Interviewer: What surface of the target does this binder cover?

Designer: The target is a bacteriophage protein from Burkholderia, and the binder, an antibody Fv, covers a patch made of helical segments, several strands and a loop. Every structure and binding effect we discuss is predicted by computation, not measured.

Interviewer: The target sequence is: MASRCAVIAREWAIIARISPEAIANLKASIESTISILGVIERVTPIDLGGGVKGQETVYSPKVGPNHERVRLYMALGDTPNYRIGLTCATSVEDMPQALPLFRGIAGTISLAKPR

The starting design is: VH: EVQLVESGGGLVQPGGSLRLSCAASGFNDDNFHANWVRQAPGKGLEWVGEIMARLFLGTTHYAESVKGRFTISRDDSKNSLYLQMNSLKTEDTAVYYCARLDYGKDKKGKPYVTFGPWGQGTTVTVSS VL: DIVMTQTPLSLSVTPGQPASISCKSSQSLVRSDGDTDLNWVLQKPGQSPQRLIYEASNRASGVPDRFSGSGSGTDFTLKISRVEAEDVGVYYCMQIRGPPTFGQGTKLEIK

A model of the two together, with the target as the first chain:
């Protein structure tokens, strides 16, 4: 019914920085994680805030009450130092109208850090 | 193999409150859907509610008979699921089970989802 | 809510003989992706429920091959080809297409 969103912000410890290979494999990681309990409609590139490159995914729950009436949007981007993103849920009826808004919000998400 | 253990059941007066817990052990994956199901004495199974995986924002749904009185929550750092029961009625007397959706691939690589595993249950008695 | 109706509600079977339990849903349990949201659950005496069949026809891990599920749409059947003493208990069909609901249960006993 009503849209709900949650922001993702996680910093990596300096000794646990993620590799360029892990960043390049983000799409496959998203696909393997979501496909266990969800149905993916698409995964495509998106720019998040701060110049962070990422992937946006539209998906739905595979099972459960109201699973056919719920749609999820997730934008996620990794750098060696942090992960940022946005996850939103809304109805199947509202997703087409909400999607441009979710993209707009995702494009503003950043976590500025001193070098 | 995930194992589920419910606790917190007991005797409570009508109008009272009780909090049930469901602890998970074994393999722990934060992306699971969790459910409460109850069974009144001598009766069949009745779904109480669910909390969806974090990937689906932990959205909750409830049976109409408990909506507004019961609240499901989870604490992933403790691998635990909770059922807060308020404004209890005698008809809430039951064994309460937690159950998770299990998922994976079978021997042929076909993906599946099934309702289970189930915990062993905890008994709630609401009487004066 | 989707109503699940089981028949029979009680079944008494001679060991080694077959048993069959019917389950009918008030609405189709087939999702738009073709999967069927019908499960069978067994509750043995004094135990918590345990999964038996998922997606109408697939046996859960550790379930003997004498158990089989069939059906689609709104009409489903659980069959036991040769009933054994360990099969006693109450069998429930349940759906997860909407808010989960259960059949009334079928109590299986040995004659």
């Amino acid at each position: 019914m009503a849209s709900r969103c949650a922001v993702i912000a996680r910093e990596w410890a300096i000794i646990a920085r993620i590799s360029p290979e892990a960043i390049a494999n983000l799409k496959a990681s998203i696909e393997s994680t979501i496909s266990i309990l969800g149905v993916i409609e698409r995964v495509t590139p998106i720019d998040l805030g701060g110049g962070v490159k990422g992937q946006e995914t539209v998906y739905s729950p595979k099972v459960g009450p109201n699973h056919e009436r719920v749609r999820l949007y997730m934008a996620l981007g990794d750098t060696p130092n942090y992960r940022i993103g946005l996850t939103c849920a809304t109805s199947v009826e509202d997703m087409p109208q909400a999607l441009p808004l979710f993209r707009g919000i995702a494009g503003t998400i950043s976590l500025a850090k001193p070098r | 193999e995930v194992q589920l253990v419910e606790s917190g059941g007991g005797l409570v007066q009508p109008g009272g409150s009780l909090r049930l817990s469901c602890a998970a052990s074994g393999f722990n994956d934060d992306n699971f859907h969790a459910n409460w199901v109850r069974q009144a004495p001598g009766k069949g199974l009745e779904w109480v509610g669910e909390i969806m995986a974090r990937l689906f924002l932990g959205t909750t749904h409830y049976a109409e008979s408990v909506k507004g009185r019961f609240t499901i929550s989870r604490d992933d750092s403790k691998n635990s699921l909770y059922l807060q029961m308020n404004s209890l009625k005698t008809e809430d007397t039951a064994v309460y089970y937690c159950a998770r959706l299990d998922y994976g691939k079978d021997k042929k690589g076909k993906p599946y989802v099934t309702f289970g595993p189930w915990g062993q249950g905890t008994t709630v008695t609401v009487s004066s | 809510d989707i109503v699940m109706t089981q028949t029979p509600l009680s079944l008494s079977v001679t060991p080694g003989q077959p048993a069959s339990i019917s389950c009918k849903s008030s609405q189709s349990l087939v999702r738009s992706d073709g999967d069927t949201d019908l499960n069978w659950v067994l509750q043995k005496p004094g135990q918590s429920p345990q999964r038996l069949i998922y997606e109408a026809s697939n046996r859960a891990s550790g379930v003997p091959d004498r158990f089989s599920g069939s059906g689609s749409g709104t009409d489903f059947t659980l069959k036991i080809s040769r009933v054994e003493a360990e099969d006693v208990g109450v069998y429930y069909c349940m759906q997860i297409r909407g808010p989960p609901t259960f059949g009334q249960g079928t109590k299986l006993e040995i004659k």

How do the two fit together?

Designer: Binder residues carry the label VH or VL, and numbering runs sequentially along each chain, without an antibody scheme. In CDR-H2, VH Leu55, Phe56 and Leu57 lie against the target's strands and a neighbouring helix. CDR-H3 meets that helix at target Ile36 and Leu37, while CDR-L3 reaches target Pro65, His67 and Glu68. Each variant is compared with the best design so far, which we call the template.

Interviewer: What is the net effect on binding of valine in place of VH His33?

Designer: A predicted net loss. This CDR-H1 histidine rests against target Leu37, which the shorter valine only grazes. Contacts with target Pro61, Pro65 and His67 also disappear elsewhere, so the ring may help seat the surrounding interface. Histidine stays.

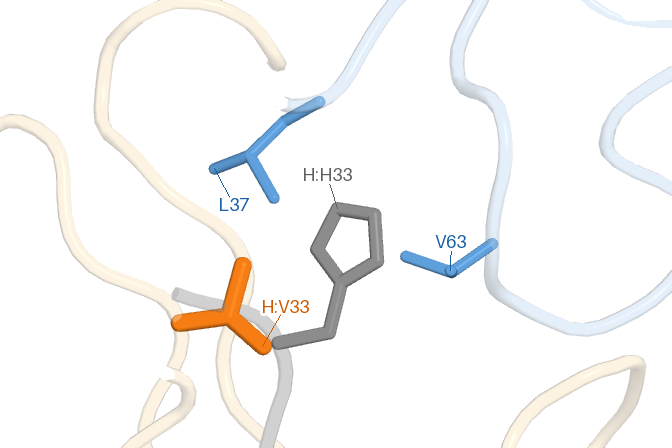
Valine (orange) in place of VH His33 (gray), with target Leu37 and Val63 in blue. Here and below, any dashes link polar atoms that lie close in one sampled model; the text follows the consensus of the predictions, so the two can differ.

Interviewer: Is methionine in place of VH Phe56 likely to make the binder stickier?

Designer: No, it is predicted to be less sticky. Phenylalanine nestles among target Leu37, Gly38, Tyr59, Pro61 and Leu72, and methionine reaches all but Gly38. VL Arg31 picks up target Val63, while VH His61 leaves target Pro65. A flexible chain probably fills this hydrophobic pocket less well than a flat ring, and the template is unchanged.

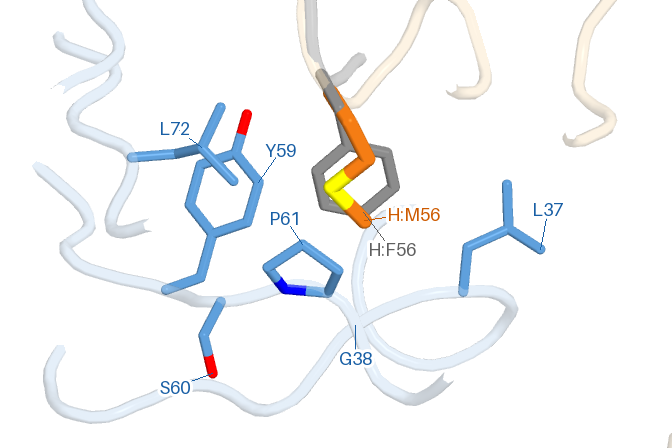
Methionine in place of VH Phe56, with target Leu37, Gly38, Tyr59, Pro61 and Leu72.

Interviewer: What is the consequence of arginine in place of VH Lys105?

Designer: Improvement, as modelled. The lysine, in CDR-H3, has no lasting contact with the target. Arginine hydrogen-bonds to target Ser32, including its backbone, and to Ser35, and it lies against Ser32 and Ile36. Its broad guanidinium group offers several donors, which plausibly suits these helix serines. Elsewhere, VL Arg97 gains a backbone hydrogen bond with target Gly64, and VH Trp47 loses target Pro65. This variant becomes the template.

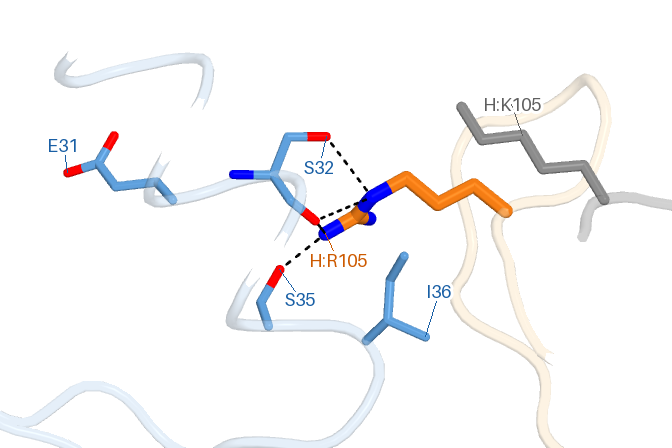
Arginine in place of VH Lys105, with target Ser32, Ser35 and Ile36, and the old binder laid onto the new pose.

Interviewer: Does leucine in place of VH Tyr103 gain or lose affinity?

Designer: It loses a great deal of predicted affinity. Both side chains touch target Ile36 and Leu37, so the direct contacts don't explain it. However, VH Arg105 loses its bonds to target Ser35 and the Ser32 backbone, and VL Arg97 loses its bond to target Gly64. The aromatic ring may brace CDR-H3 against the helix. Tyrosine is kept.

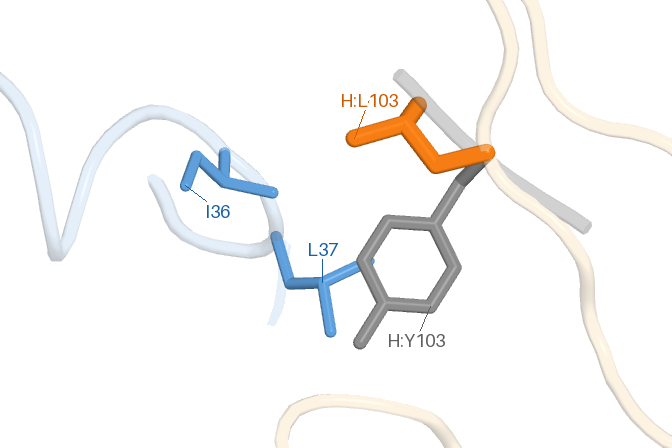
Leucine in place of VH Tyr103, with target Ile36 and Leu37, and the old binder laid onto the new pose.

Interviewer: What is the net effect of leucine in place of VH Pro111?

Designer: A net loss in computed binding. This CDR-H3 proline brushes target Ser35, Ile36 and Lys62. Leucine settles against Lys62, and the binder shifts. New contacts form with target Asn66, but VH His61 leaves target Pro65 and VH Arg105 gives up hydrogen bonds to the helix. Proline's rigidity may hold the loop in a useful shape, and it stays.

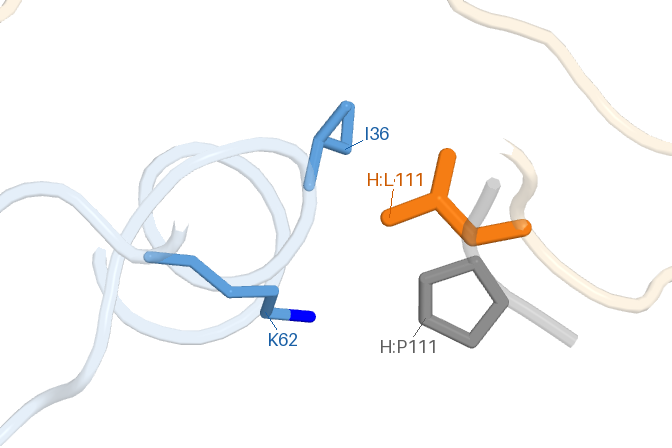
Leucine in place of VH Pro111, with target Ile36 and Lys62, and the old binder laid onto the new pose.

Interviewer: Would lysine in place of VL Arg97 make the binder stickier?

Designer: No, less sticky is the prediction. In the template, this CDR-L3 arginine hydrogen-bonds to target Lys62, Gly64 and His67, leans on His67 and forms a salt bridge with Glu68. Lysine retains only the bond from its own backbone to His67, and the salt bridge between VL Asp33 and target Lys62 goes too. Positive charge alone seems insufficient, so the change is dropped.

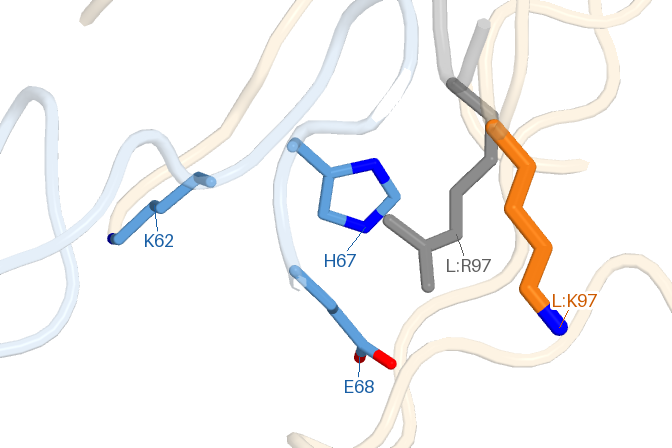
Lysine in place of VL Arg97, with target Lys62, His67 and Glu68.

Interviewer: Give me a verdict on isoleucine in place of VH Phe56.

Designer: Decline, and the predicted drop is steep. Phenylalanine sits against target Leu37, Tyr59, Pro61 and Leu72, but with isoleucine the binder cannot be placed reliably, leaving no new contacts to read. A side chain that branches near the backbone may be the wrong shape for this pocket. The template stands.

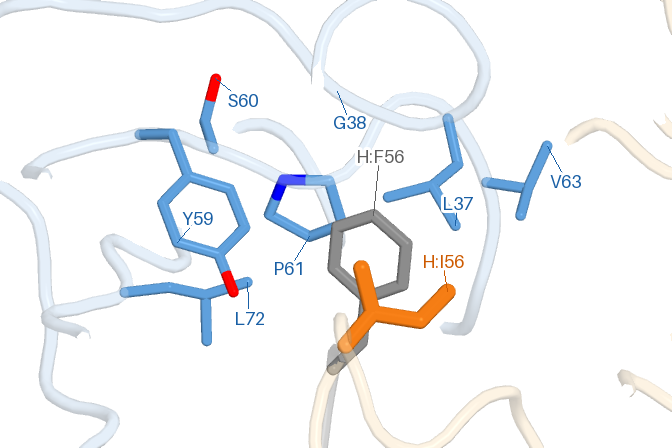
Isoleucine in place of VH Phe56, with target Leu37, Tyr59, Pro61 and Leu72.

Interviewer: Is affinity gained or lost with leucine in place of VL Gly98?

Designer: Lost, by a wide computed margin. The CDR-L3 glycine skims target Gly64 and Pro65, and leucine presses on both. VH Leu55 gains target Met74, but VH Glu50 loses target Pro65, and hydrogen bonds break from VL Ile96 to target Gly64 and from VL Arg97 to target His67. The added packing appears to disturb its neighbours, so glycine remains.

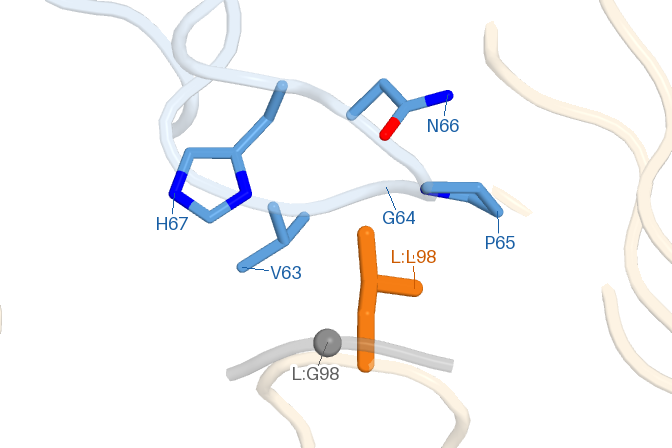
Leucine in place of VL Gly98, with the target stretch from Val63 to His67.

Interviewer: What is the net effect of glutamate in place of VL Asp33?

Designer: A large net loss in predicted binding. This CDR-L1 aspartate forms a salt bridge with target Lys62, whereas glutamate touches the lysine without pairing. VL Arg31 gains a bond to that lysine's backbone, but VL Ile96 loses its bond to target Gly64, and VH Leu55 no longer rests on target Tyr59. The extra methylene may misplace the charge and unsettle nearby contacts. Aspartate stays.

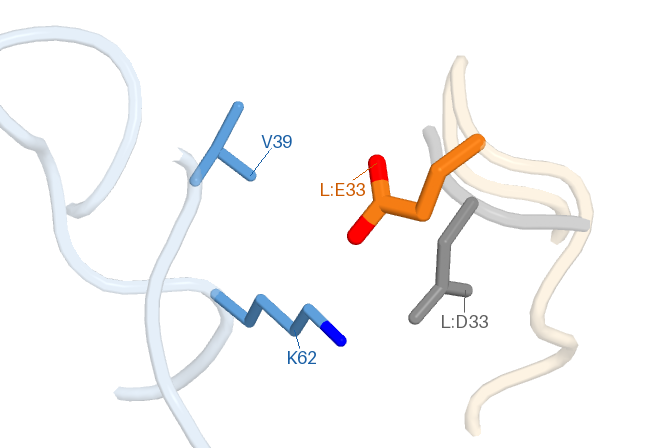
Glutamate in place of VL Asp33, with target Val39 and Lys62.

Interviewer: Is valine in place of VH Phe56 likely to be stickier?

Designer: No, it is expected to be far less sticky. No dependable binding arrangement emerges. Valine is presumably too short to span target Leu37, Tyr59, Pro61 and Leu72 as the ring does, so phenylalanine is retained.

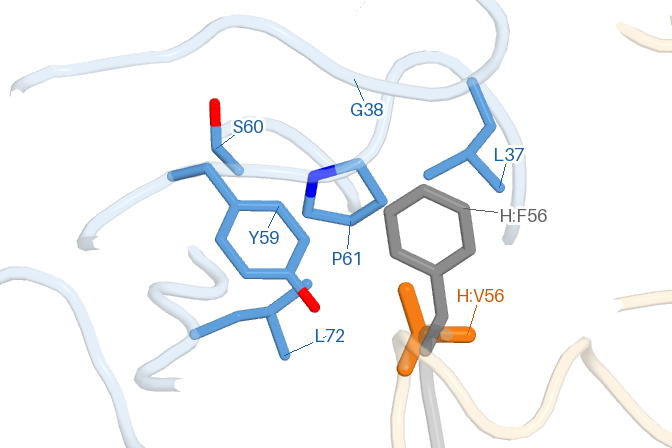
Valine in place of VH Phe56, with target Leu37, Tyr59, Pro61 and Leu72.

Interviewer: Which word describes tyrosine in place of VL Arg97?

Designer: Improvement, in the prediction. Tyrosine preserves the backbone hydrogen bonds to target Gly64 and His67, lies against His67 and Glu68, and trades the Glu68 salt bridge for a hydrogen bond. Arginine's other hydrogen bonds go, as do the VL Asp33 salt bridge and the packing of VH Leu55 on target Tyr59, while VL Ile96 gains target Val63. Given how lysine fares, a flat group that can hydrogen-bond may matter more than charge. This is the new template.

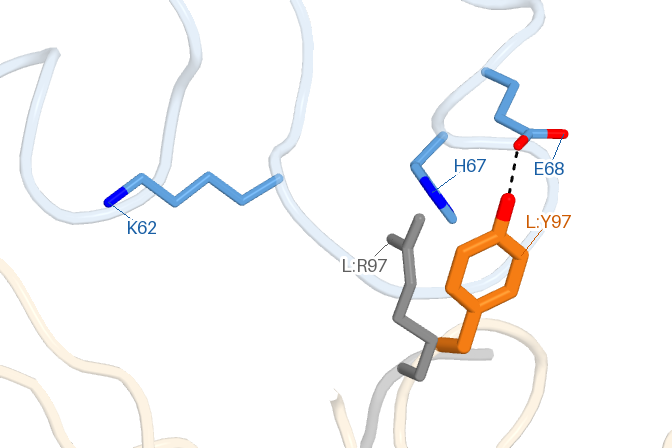
Tyrosine in place of VL Arg97, with target Lys62, His67 and Glu68.

Interviewer: Does lysine in place of VH Leu101 gain or lose affinity?

Designer: It loses heavily in modelled affinity. This CDR-H3 leucine makes only light contact with target Leu37 and Val63, yet the lysine variant has no trustworthy placement. The cost of burying a charge beside those hydrophobic residues is a plausible cause. Leucine is kept.

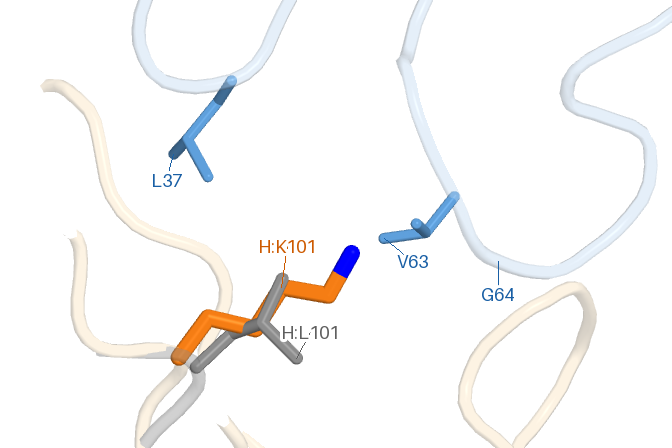
Lysine in place of VH Leu101, laid onto the earlier design's pose, with target Leu37, Val63 and Gly64.

Interviewer: What is the net effect of tryptophan in place of VH Phe56?

Designer: A large predicted net loss. Phenylalanine fits among target Leu37, Gly38, Tyr59, Pro61 and Leu72, while tryptophan leaves the binder's position uncertain. Being aromatic is apparently not enough, and the double ring may overfill the pocket. The template is unchanged.

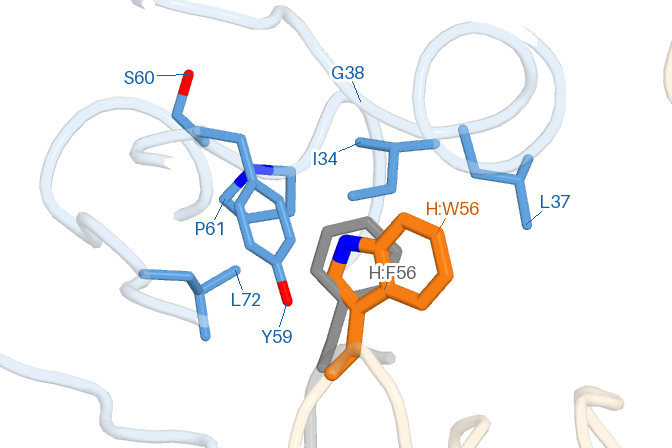
Tryptophan in place of VH Phe56, with target Ile34, Leu37, Tyr59, Pro61 and Leu72.

Interviewer: Is alanine in place of VL Pro99 likely to make the binder stickier?

Designer: Yes, it is predicted to be stickier. Proline rests on target Pro65, whereas alanine only grazes Gly64 and Pro65, so local contacts don't account for the gain. Farther off, VH His33 gains target Leu37 and VH Pro111 gains target Ile36, although VH Arg105 loses target Ser35 and VL Ile96 loses target Val63 and Gly64. A less constrained CDR-L3 may let VH settle onto the helix. Alanine joins the template.

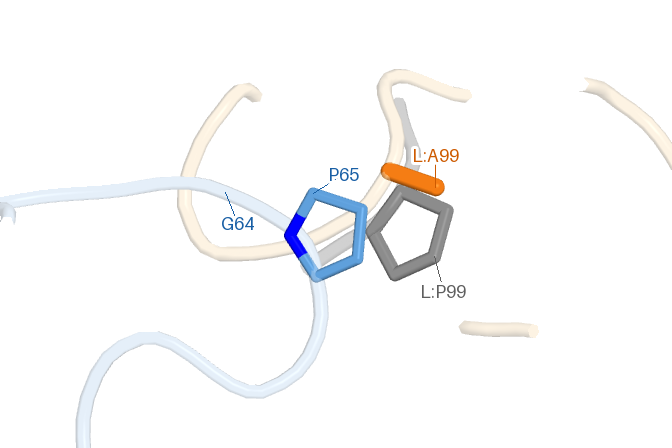
Alanine in place of VL Pro99, with target Gly64 and Pro65.

Interviewer: What is the consequence of glutamate in place of VL Gly98?

Designer: None, as computed binding is about the same. Like glycine, glutamate only skims target Gly64 and Pro65. A side chain is therefore tolerated here, and leucine's trouble may come from pressing into the loop where glutamate can stay in water. The template keeps glycine.

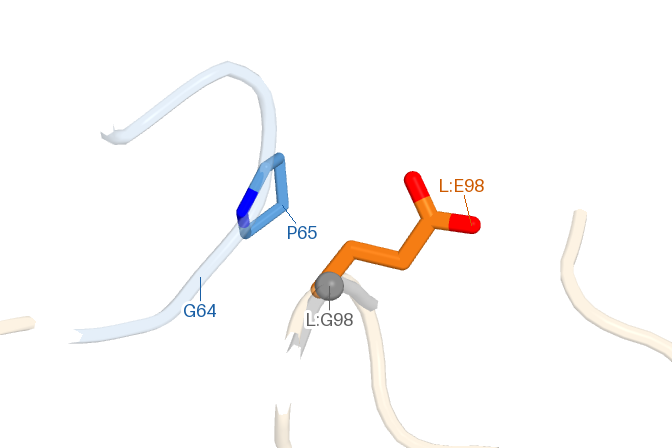
Glutamate in place of VL Gly98, with target Gly64 and Pro65.

Interviewer: Which design comes out best overall?

Designer: The one with arginine in place of VH Lys105, tyrosine in place of VL Arg97 and alanine in place of VL Pro99. It is predicted to bind far better than the start, and its interface is modelled with confidence.

Its sequence is: VH: EVQLVESGGGLVQPGGSLRLSCAASGFNDDNFHANWVRQAPGKGLEWVGEIMARLFLGTTHYAESVKGRFTISRDDSKNSLYLQMNSLKTEDTAVYYCARLDYGRDKKGKPYVTFGPWGQGTTVTVSS VL: DIVMTQTPLSLSVTPGQPASISCKSSQSLVRSDGDTDLNWVLQKPGQSPQRLIYEASNRASGVPDRFSGSGSGTDFTLKISRVEAEDVGVYYCMQIYGAPTFGQGTKLEIK

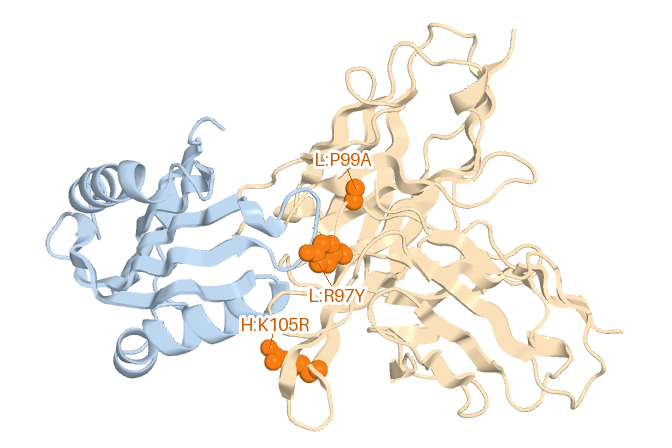
The whole final complex, with the target pale blue, the binder pale orange and the side chains that differ from the start as orange spheres.

Interviewer: So what does this target want from a binder?

Designer: The predictions favor a hydrophobic CDR-H2 core, with VH Phe56 in the pocket, VH Leu55 on target Ile34, and VH Leu57 across the strands, its backbone joining VH Thr59 in bonding to target Arg4. Along the helix, they favor rings at VH His33, Tyr103 and Pro111. Arginine beats lysine at VH 105, although its serine bonds are not a steady feature of the final interface. Around the target loop, they favor nonpolar VH Leu101, short acidic VL Asp33, small VL Ala99, and flat, hydrogen-bonding VL Tyr97 against target His67 and Glu68.

They argue against a smaller, more flexible or bulkier side chain at VH 56, a positive charge at VH 101, and hydrophobic bulk at VL 98. Even changes that preserve charge can lower predicted binding, so on this surface shape and reach seem to matter as much as chemical class.